A minibinder for the molybdopterin synthase sulfur carrier subunit

The binder covers a largely hydrophobic patch of strands, the loops around it and the C-terminal tail of its target, the molybdopterin synthase sulfur carrier subunit from Alcaligenaceae. It is 73 residues long and meets this surface with two helices and the loop between them.

Target sequence: MPRQETNVANPATITVLYFAQVAELTGQRHESCPFDAPITGSDWLAQLEARFPQLAPVTRLKLAVNQYHVPHDTLIQPGDEVAVFEPVTGG

Starting binder sequence: LSPKERKFRRKSENAYEQVLAAAPLATTEREAELYAKFMAEDAKEQAGLDSPAAFSRAKNRHSGFLMESLRRQ

Predicted starting complex, target first:
């Protein structure tokens, strides 16, 4: 009797996209991270800073969730796609 | 052009150049398009531009149109 192996997307992770200099500093362009409870973007960026101290200070980084640029106090949830990038320079 | 509109044009050009400089490092076309969108949005925020026509169109159905114009320019 075949087992039912249908899985819904696992909501206990997030997908992270690192752009440009952030990709260079983290050494990767994207990753899938374990993520089983919602936290704010501020708290998540602090966790990211602990993993990659060279990103400090993370308060100046820009954050997008599910393709929308969001403030740092936005709640990130399991299953989200999160993007991290540096602000536009110059001007 | 107003001072804010001139700043927006400069910031948008810088944003586009940053996007182009990152293009050899892009993982996919989708990710390159997302980065361009995010950088254009950041340029607008930094310039403090509040053009009634562009802002109104971006709020309604024309945000994709504005992003496409920046991408092509």

The binder's first helix runs from the target's tail, V88 to G91, toward target A20 and E24. Its second helix crosses target F19, A64 and F85 and returns to the tail. All structures and binding outcomes here are computed, and none has been checked by experiment. Each mutant is compared with the parent, the best design so far, which is initially the starting binder.

Problem. Sort F38S into one of three bins: stronger binder, weaker binder, or no change.

Solution. A much weaker binder, by prediction. In the parent, F38 on the second helix rests against target F19, A64, Q67 and F85. The mutant has no reliable bound model, probably because a small, polar serine leaves this patch uncovered.

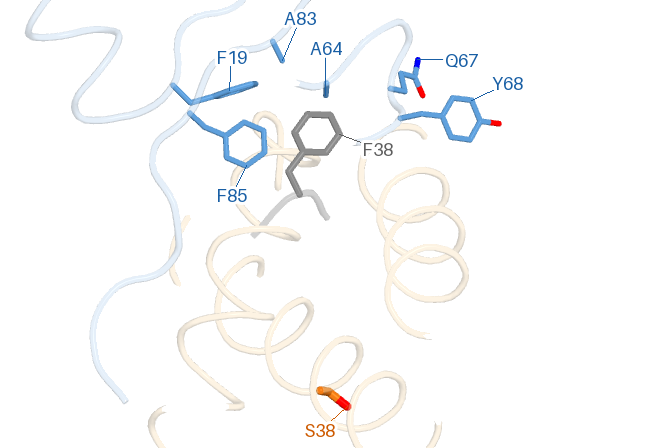
F38S overlaid on the parent's pose near target F19, A64, Q67 and F85, with the old side chain gray, the new one orange and target residues blue. In every panel, a dashed line is a polar contact in that particular model; the text goes by what most predictions agree on, which may be fewer bonds.

Problem. After N14L/D42H, does the binder bind the target more or less avidly?

Solution. Far less avidly, the prediction suggests. Binder N14, on the first helix, hydrogen-bonds to the backbone of target T89. Binder D42, on the second, forms a salt bridge with target K62, lies against target P87 and V88, and hydrogen-bonds to the V88 backbone. The mutant's placement is uncertain, and either loss of polar chemistry could be responsible.

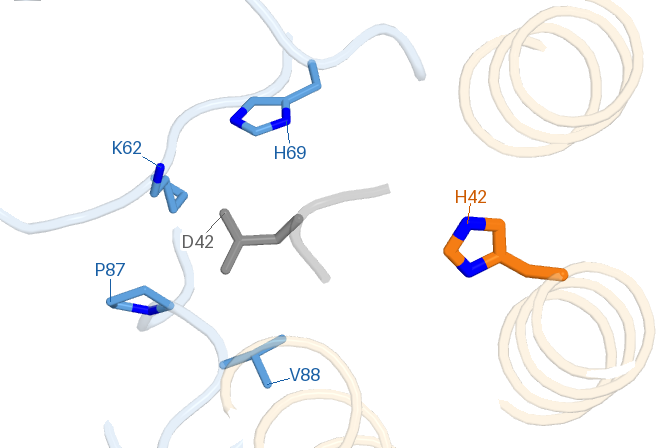
D42H overlaid on the parent's pose, beside target K62, H69, P87 and V88.

Problem. Does the D42Y mutant still hold onto the target as well as before?

Solution. No, it is predicted to hold on far less well. No dependable pose emerges, so a change at position 42 alone can upset the modelled interface. Tyrosine lacks the charge that pairs with target K62 and may crowd the tail.

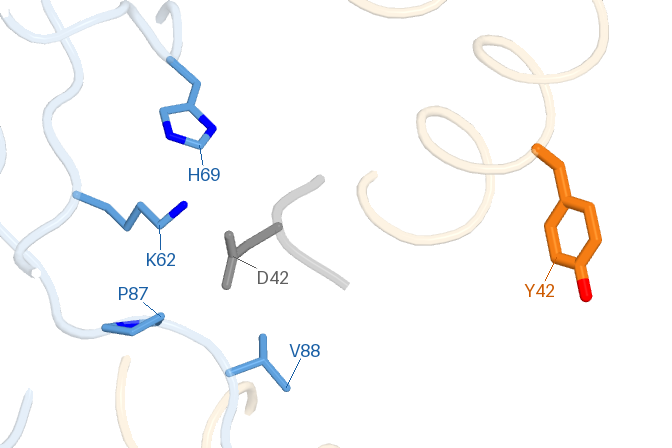
D42Y placed on the parent's pose, with target K62, P87 and V88.

Problem. How does L25N/F38I alter the interaction between binder and target?

Solution. The predicted interaction is greatly diminished. Binder L25, at the end of the first helix, touches target E24 and hydrogen-bonds through its backbone to target R29. Branched isoleucine may be a poor stand-in for the flat ring of binder F38, but with paired changes and no trustworthy pose, the cause stays open.

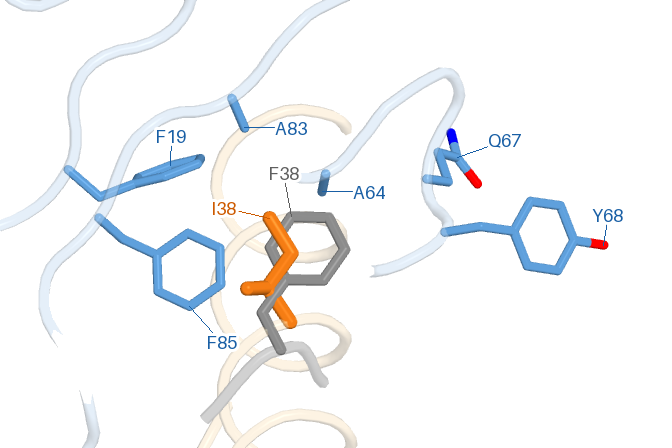
F38I among target F19, A64, Q67 and F85.

Problem. Tighter or looser binding after D42W?

Solution. Much looser, as computed, with no clear bound arrangement. Like tyrosine, tryptophan puts a bulky, neutral ring where a compact carboxylate meets target K62 and the V88 backbone, and it presumably fits poorly for the same reasons.

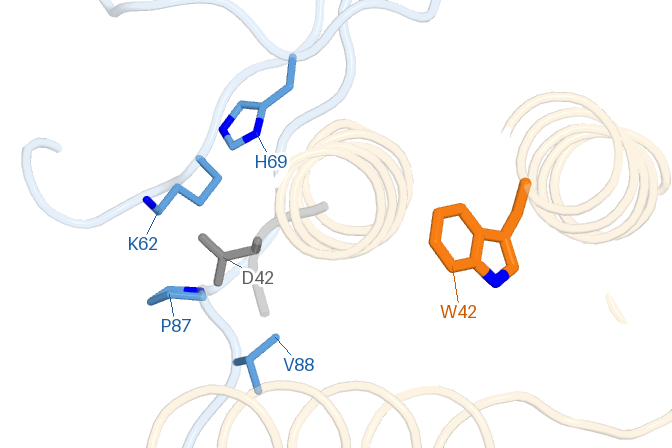
D42W overlaid on the parent's pose, near target K62, P87 and V88.

Problem. What is the binding verdict on Q18K/L25N?

Solution. Unfavorable: weaker predicted binding. Binder Q18, on the first helix, hydrogen-bonds to the side chain and backbone of target T89. Lysine can donate such bonds but cannot accept them, which may matter, though the pose is unresolved and neither change is isolated. The loss is milder than with L25N/F38I, suggesting that F38I adds to the damage there.

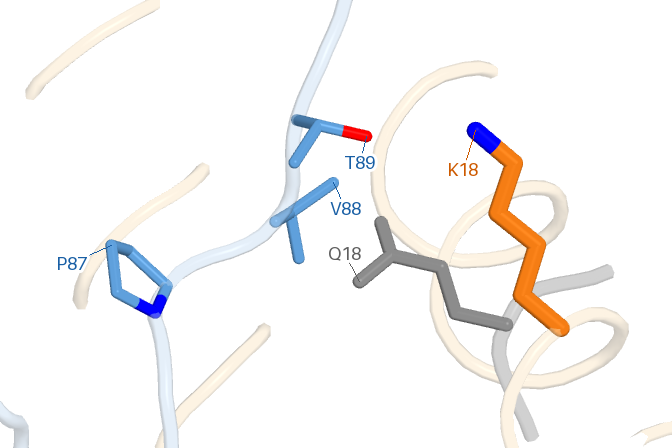
Q18K placed on the parent's pose, beside target P87, V88 and T89.

Problem. Which bin fits E31D/D42N: stronger binder, weaker binder, or no change?

Solution. A much weaker binder is expected. Binder E31, on the second helix, only grazes target L17, F19 and H30. Asparagine keeps the size of binder D42 without its charge, so losing the salt bridge to target K62 is a plausible cause. The mutant cannot be placed reliably, however, and E31D may contribute.

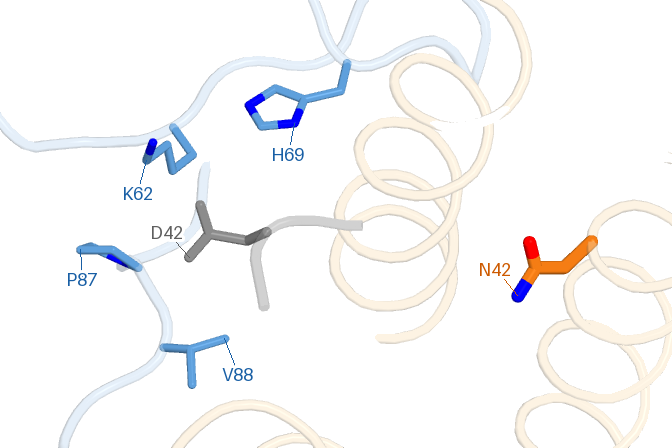
D42N overlaid on the parent's pose, with target K62, P87 and V88.

Problem. With K37L, is the target bound more or less avidly?

Solution. More avidly, it seems from the prediction. Binder K37, on the second helix, hydrogen-bonds to the backbone of target Q67, whereas leucine merely brushes that residue. Meanwhile, binder D42 and E45 come to rest against target H69. Leucine favors helices and may let this one settle differently, but its own contacts do not explain the gain. This mutant becomes the parent.

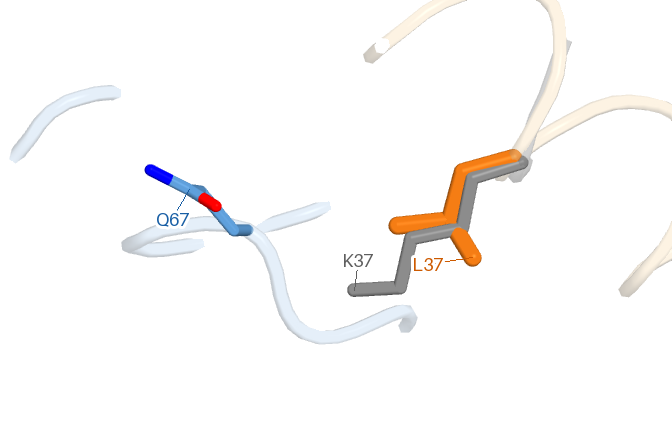
K37L beside target Q67.

Problem. Does L34S/M39R hold onto the target as well as its parent?

Solution. No, its modelled hold is far poorer. On the parent's second helix, L34 leans on target Q67 and M39 on target V88. Serine offers less packing surface, and arginine brings charge to a hydrophobic contact. Either could explain why no convincing pose appears.

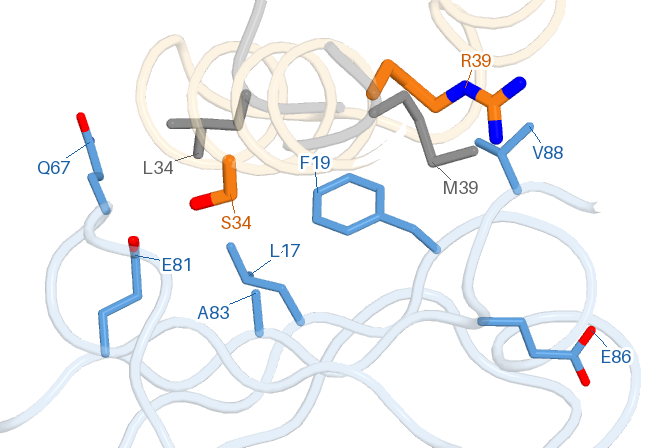
L34S/M39R with target F19, Q67, E86 and V88.

Problem. What does M39R/D42W do to the interaction?

Solution. It sharply diminishes the computed interaction. Binder M39 and D42 both touch target V88, so these changes put larger side chains at the same stretch of tail and remove the acid facing target K62. The pose is uncertain. Since D42W is damaging alone, this says little about M39R.

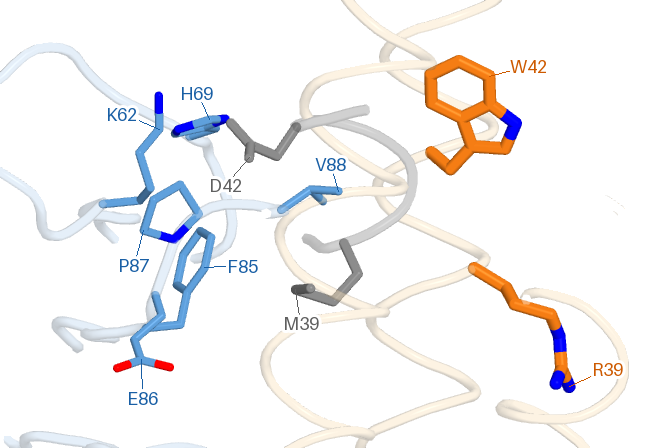
M39R/D42W placed on the parent's pose, near target K62, F85, P87 and V88.

Problem. Tighter or looser after E31D/D42N, now that the parent carries K37L?

Solution. Much looser again, by prediction. In this parent, D42 also touches target H69, while E31 only skims target F19 and H30. The mutant again lacks a reliable pose, so K37L does not appear to compensate for this pair.

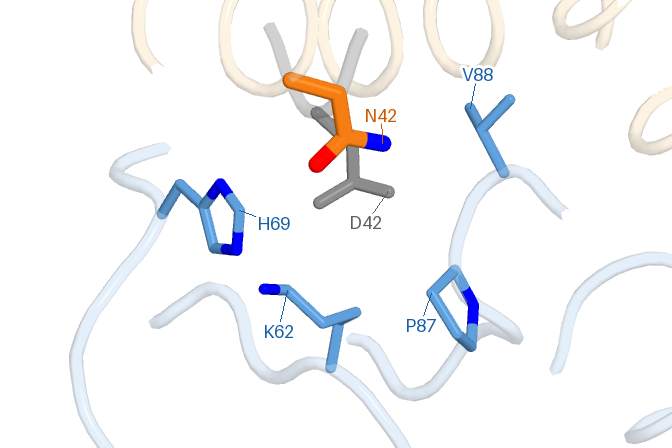
D42N overlaid on the parent's pose, beside target K62, H69, P87 and V88.

Problem. What is the verdict on F38V?

Solution. Unfavorable: much weaker modelled binding. The parent's F38 spans target F19, A64, Q67, A83 and F85. Valine keeps target F85 but otherwise meets target K62 and H69. Binder L25 also loses target A20 and E24, and binder Y35 loses target A20. The short side chain seems to let the whole binder shift.

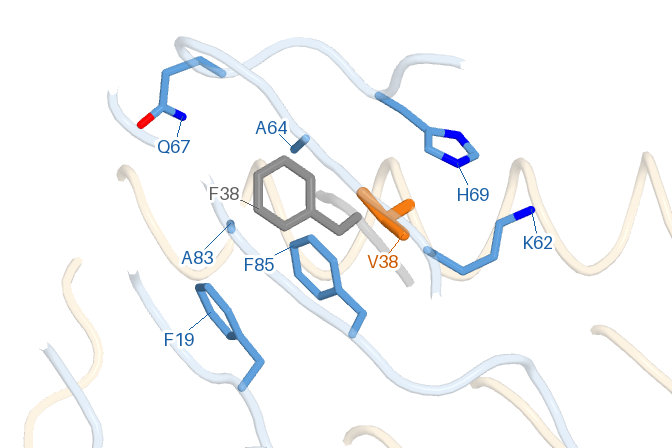
F38V among target F19, K62, A64, H69 and F85.

Problem. Is F38M best sorted as a stronger binder, a weaker binder, or no change?

Solution. A weaker binder in the prediction, though the loss is smaller than with valine. Methionine retains target A64 and F85 but gives up target F19, Q67 and A83. Binder R10, L34 and M39 gain contacts with target G91, F19 and F85, respectively, without making up the difference. A long hydrophobic chain apparently replaces only part of the ring.

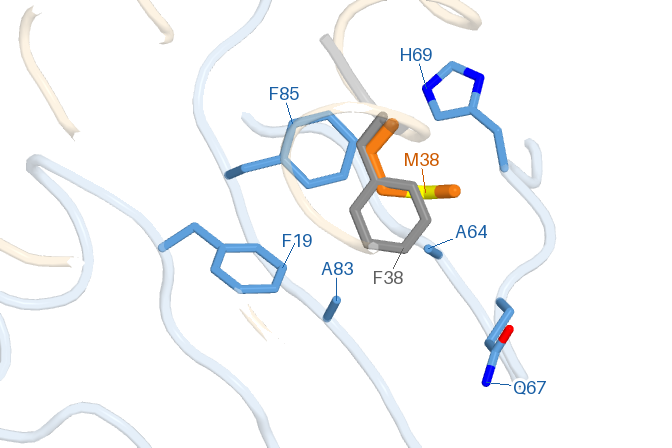
F38M with target F19, A64, Q67, A83 and F85.

Problem. After Y35L, does the binder bind more or less avidly?

Solution. Far less avidly, as modelled. Binder Y35, on the second helix, lies against target F19 and A20. Leucine reaches only F19, and binder E45 loses its contact with target H69. Hydrophobicity alone seems insufficient here, and the reach and shape of tyrosine probably matter.

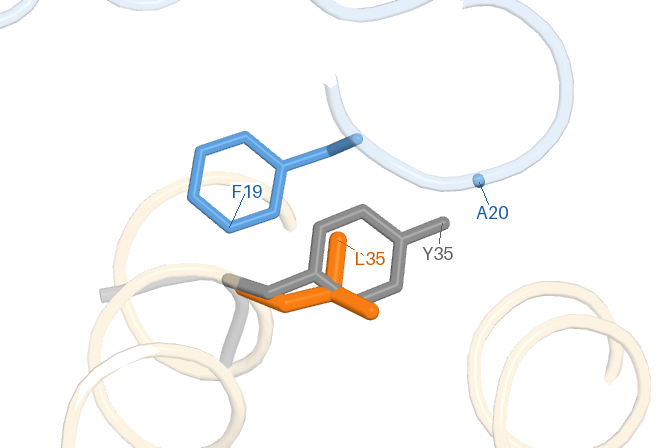
Y35L beside target F19 and A20.

Problem. Does K11E/A15M keep the parent's hold on the target?

Solution. No, it is expected to hold on much less well. On the first helix, binder K11 and A15 both touch target V88, and K11 hydrogen-bonds to the backbone of target G90. Glutamate cannot donate that bond, and methionine may be too large for alanine's space. Neither idea can be checked, as the changes come together and the pose is unresolved.

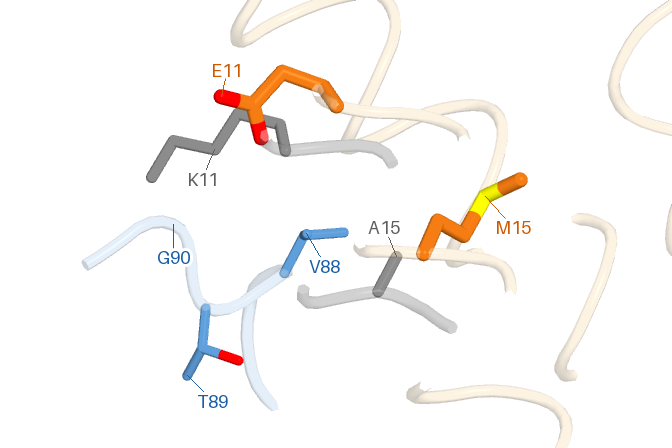
K11E/A15M near target V88, T89 and G90.

Problem. How does L34Q/Y35W alter the interaction?

Solution. The interaction is predicted to be greatly diminished, and no dependable pose remains. Glutamine makes the binder's contact with target Q67 more polar, while tryptophan may overfill tyrosine's place against target F19 and A20. Their effects cannot be separated.

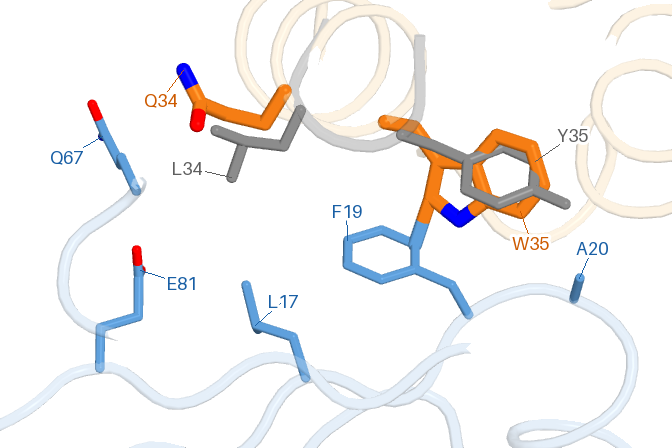
L34Q/Y35W with target F19, A20 and Q67.

Problem. Is binding tighter or looser after Q18I?

Solution. Looser, as computed. In this parent, Q18 hydrogen-bonds to the backbones of target P87 and T89 and to the T89 side chain. Isoleucine has no polar group and hardly reaches T89, which likely explains the loss. Binder L25 also parts from target A20 and E24, and binder D42 from target H69.

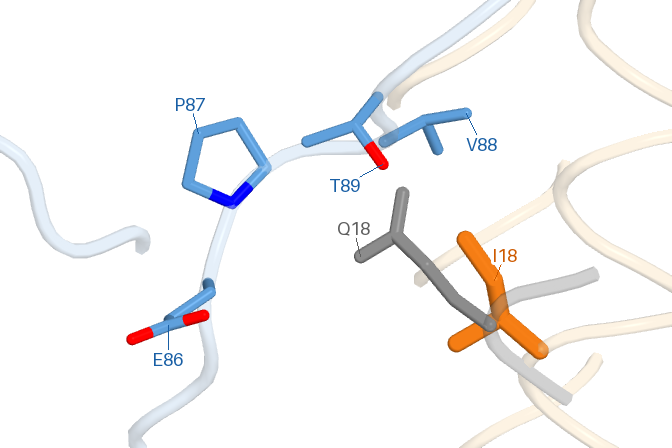
Q18I beside target P87, V88 and T89.

Problem. What is the binding verdict on E41R?

Solution. Favorable: stronger predicted binding. Binder E41, on the second helix, only brushes target H69. Arginine lies against H69 and hydrogen-bonds to the backbone of target Q67, probably helped by its length and donor groups. Binder F38 also gains contact with target H69, while binder D42 and E45 lose theirs. E41R joins K37L in the parent.

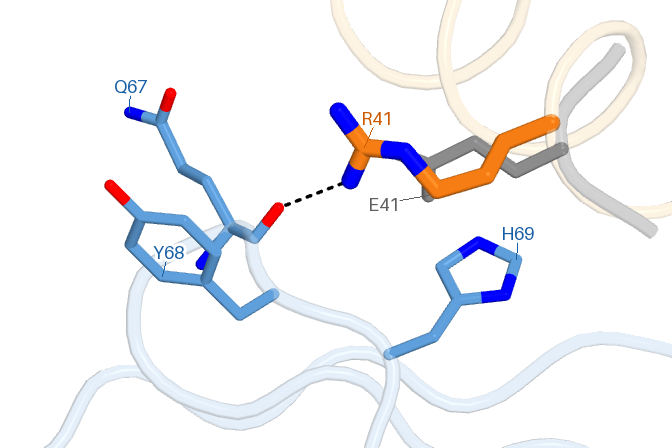
E41R near target Q67, Y68 and H69.

Problem. Where does K7L/A26I belong: stronger binder, weaker binder, or no change?

Solution. A stronger binder, by prediction. Binder K7, on the first helix, has no lasting target contact, whereas leucine rests on target G91. In the binder's loop, A26 hydrogen-bonds through its backbone to target R29, and isoleucine instead meets target F19. Added nonpolar packing at either end of the interface could account for the gain, so neither change gets sole credit. Both are kept.

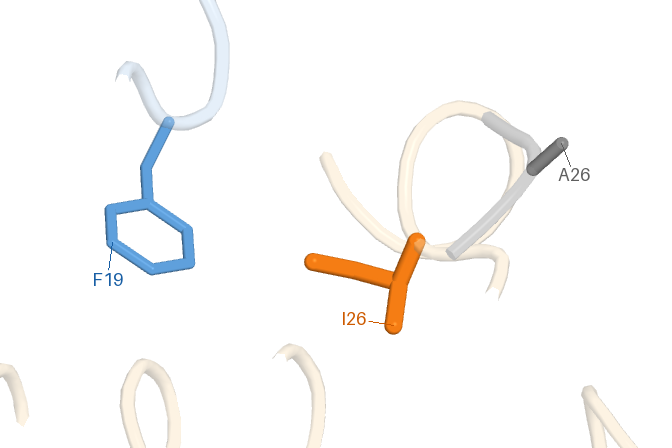
A26I beside target F19, with the parent overlaid on the mutant's pose.

The best design overall is K7L/A26I/K37L/E41R. Its interface is modelled with confidence, and its predicted binding is far better than that of the start.

Final binder sequence: LSPKERLFRRKSENAYEQVLAAAPLITTEREAELYALFMARDAKEQAGLDSPAAFSRAKNRHSGFLMESLRRQ

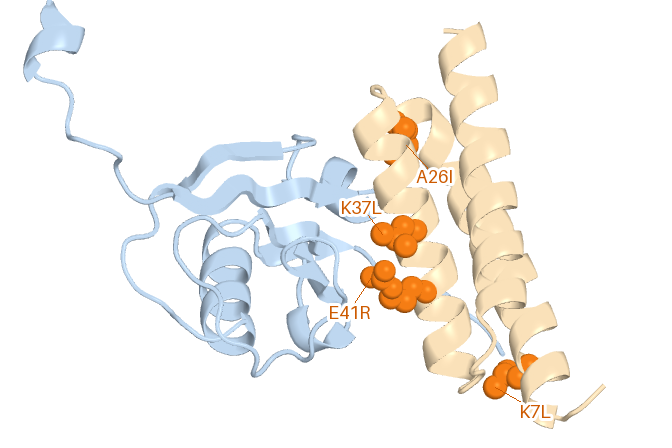
The whole final complex, with the target pale blue, the binder pale orange and side chains that differ from the start as orange spheres.

The predictions favor a binder that covers the target's hydrophobic patch with aromatic rings and meets its tail with polar groups. On the patch, they prefer phenylalanine at binder position 38 over serine, valine or methionine, and tyrosine at 35 over leucine. At the tail, they prefer a compact acid at 42, facing target K62 and the V88 backbone, and glutamine at 18 for hydrogen bonds to target P87 and T89.

Around this core, the predictions favor leucine at binder position 37, arginine at 41 reaching target Q67 and H69, and the nonpolar pair L7 and I26. Binder K11, N14, A15, L25, E31, L34 and M39 are sensible to keep, although they are changed only in pairs. The changes to avoid are those that remove the rings at 35 or 38, put a bulky neutral side chain at 42, or strip the polar group from 18. Crowding target V88 is probably unfavorable too.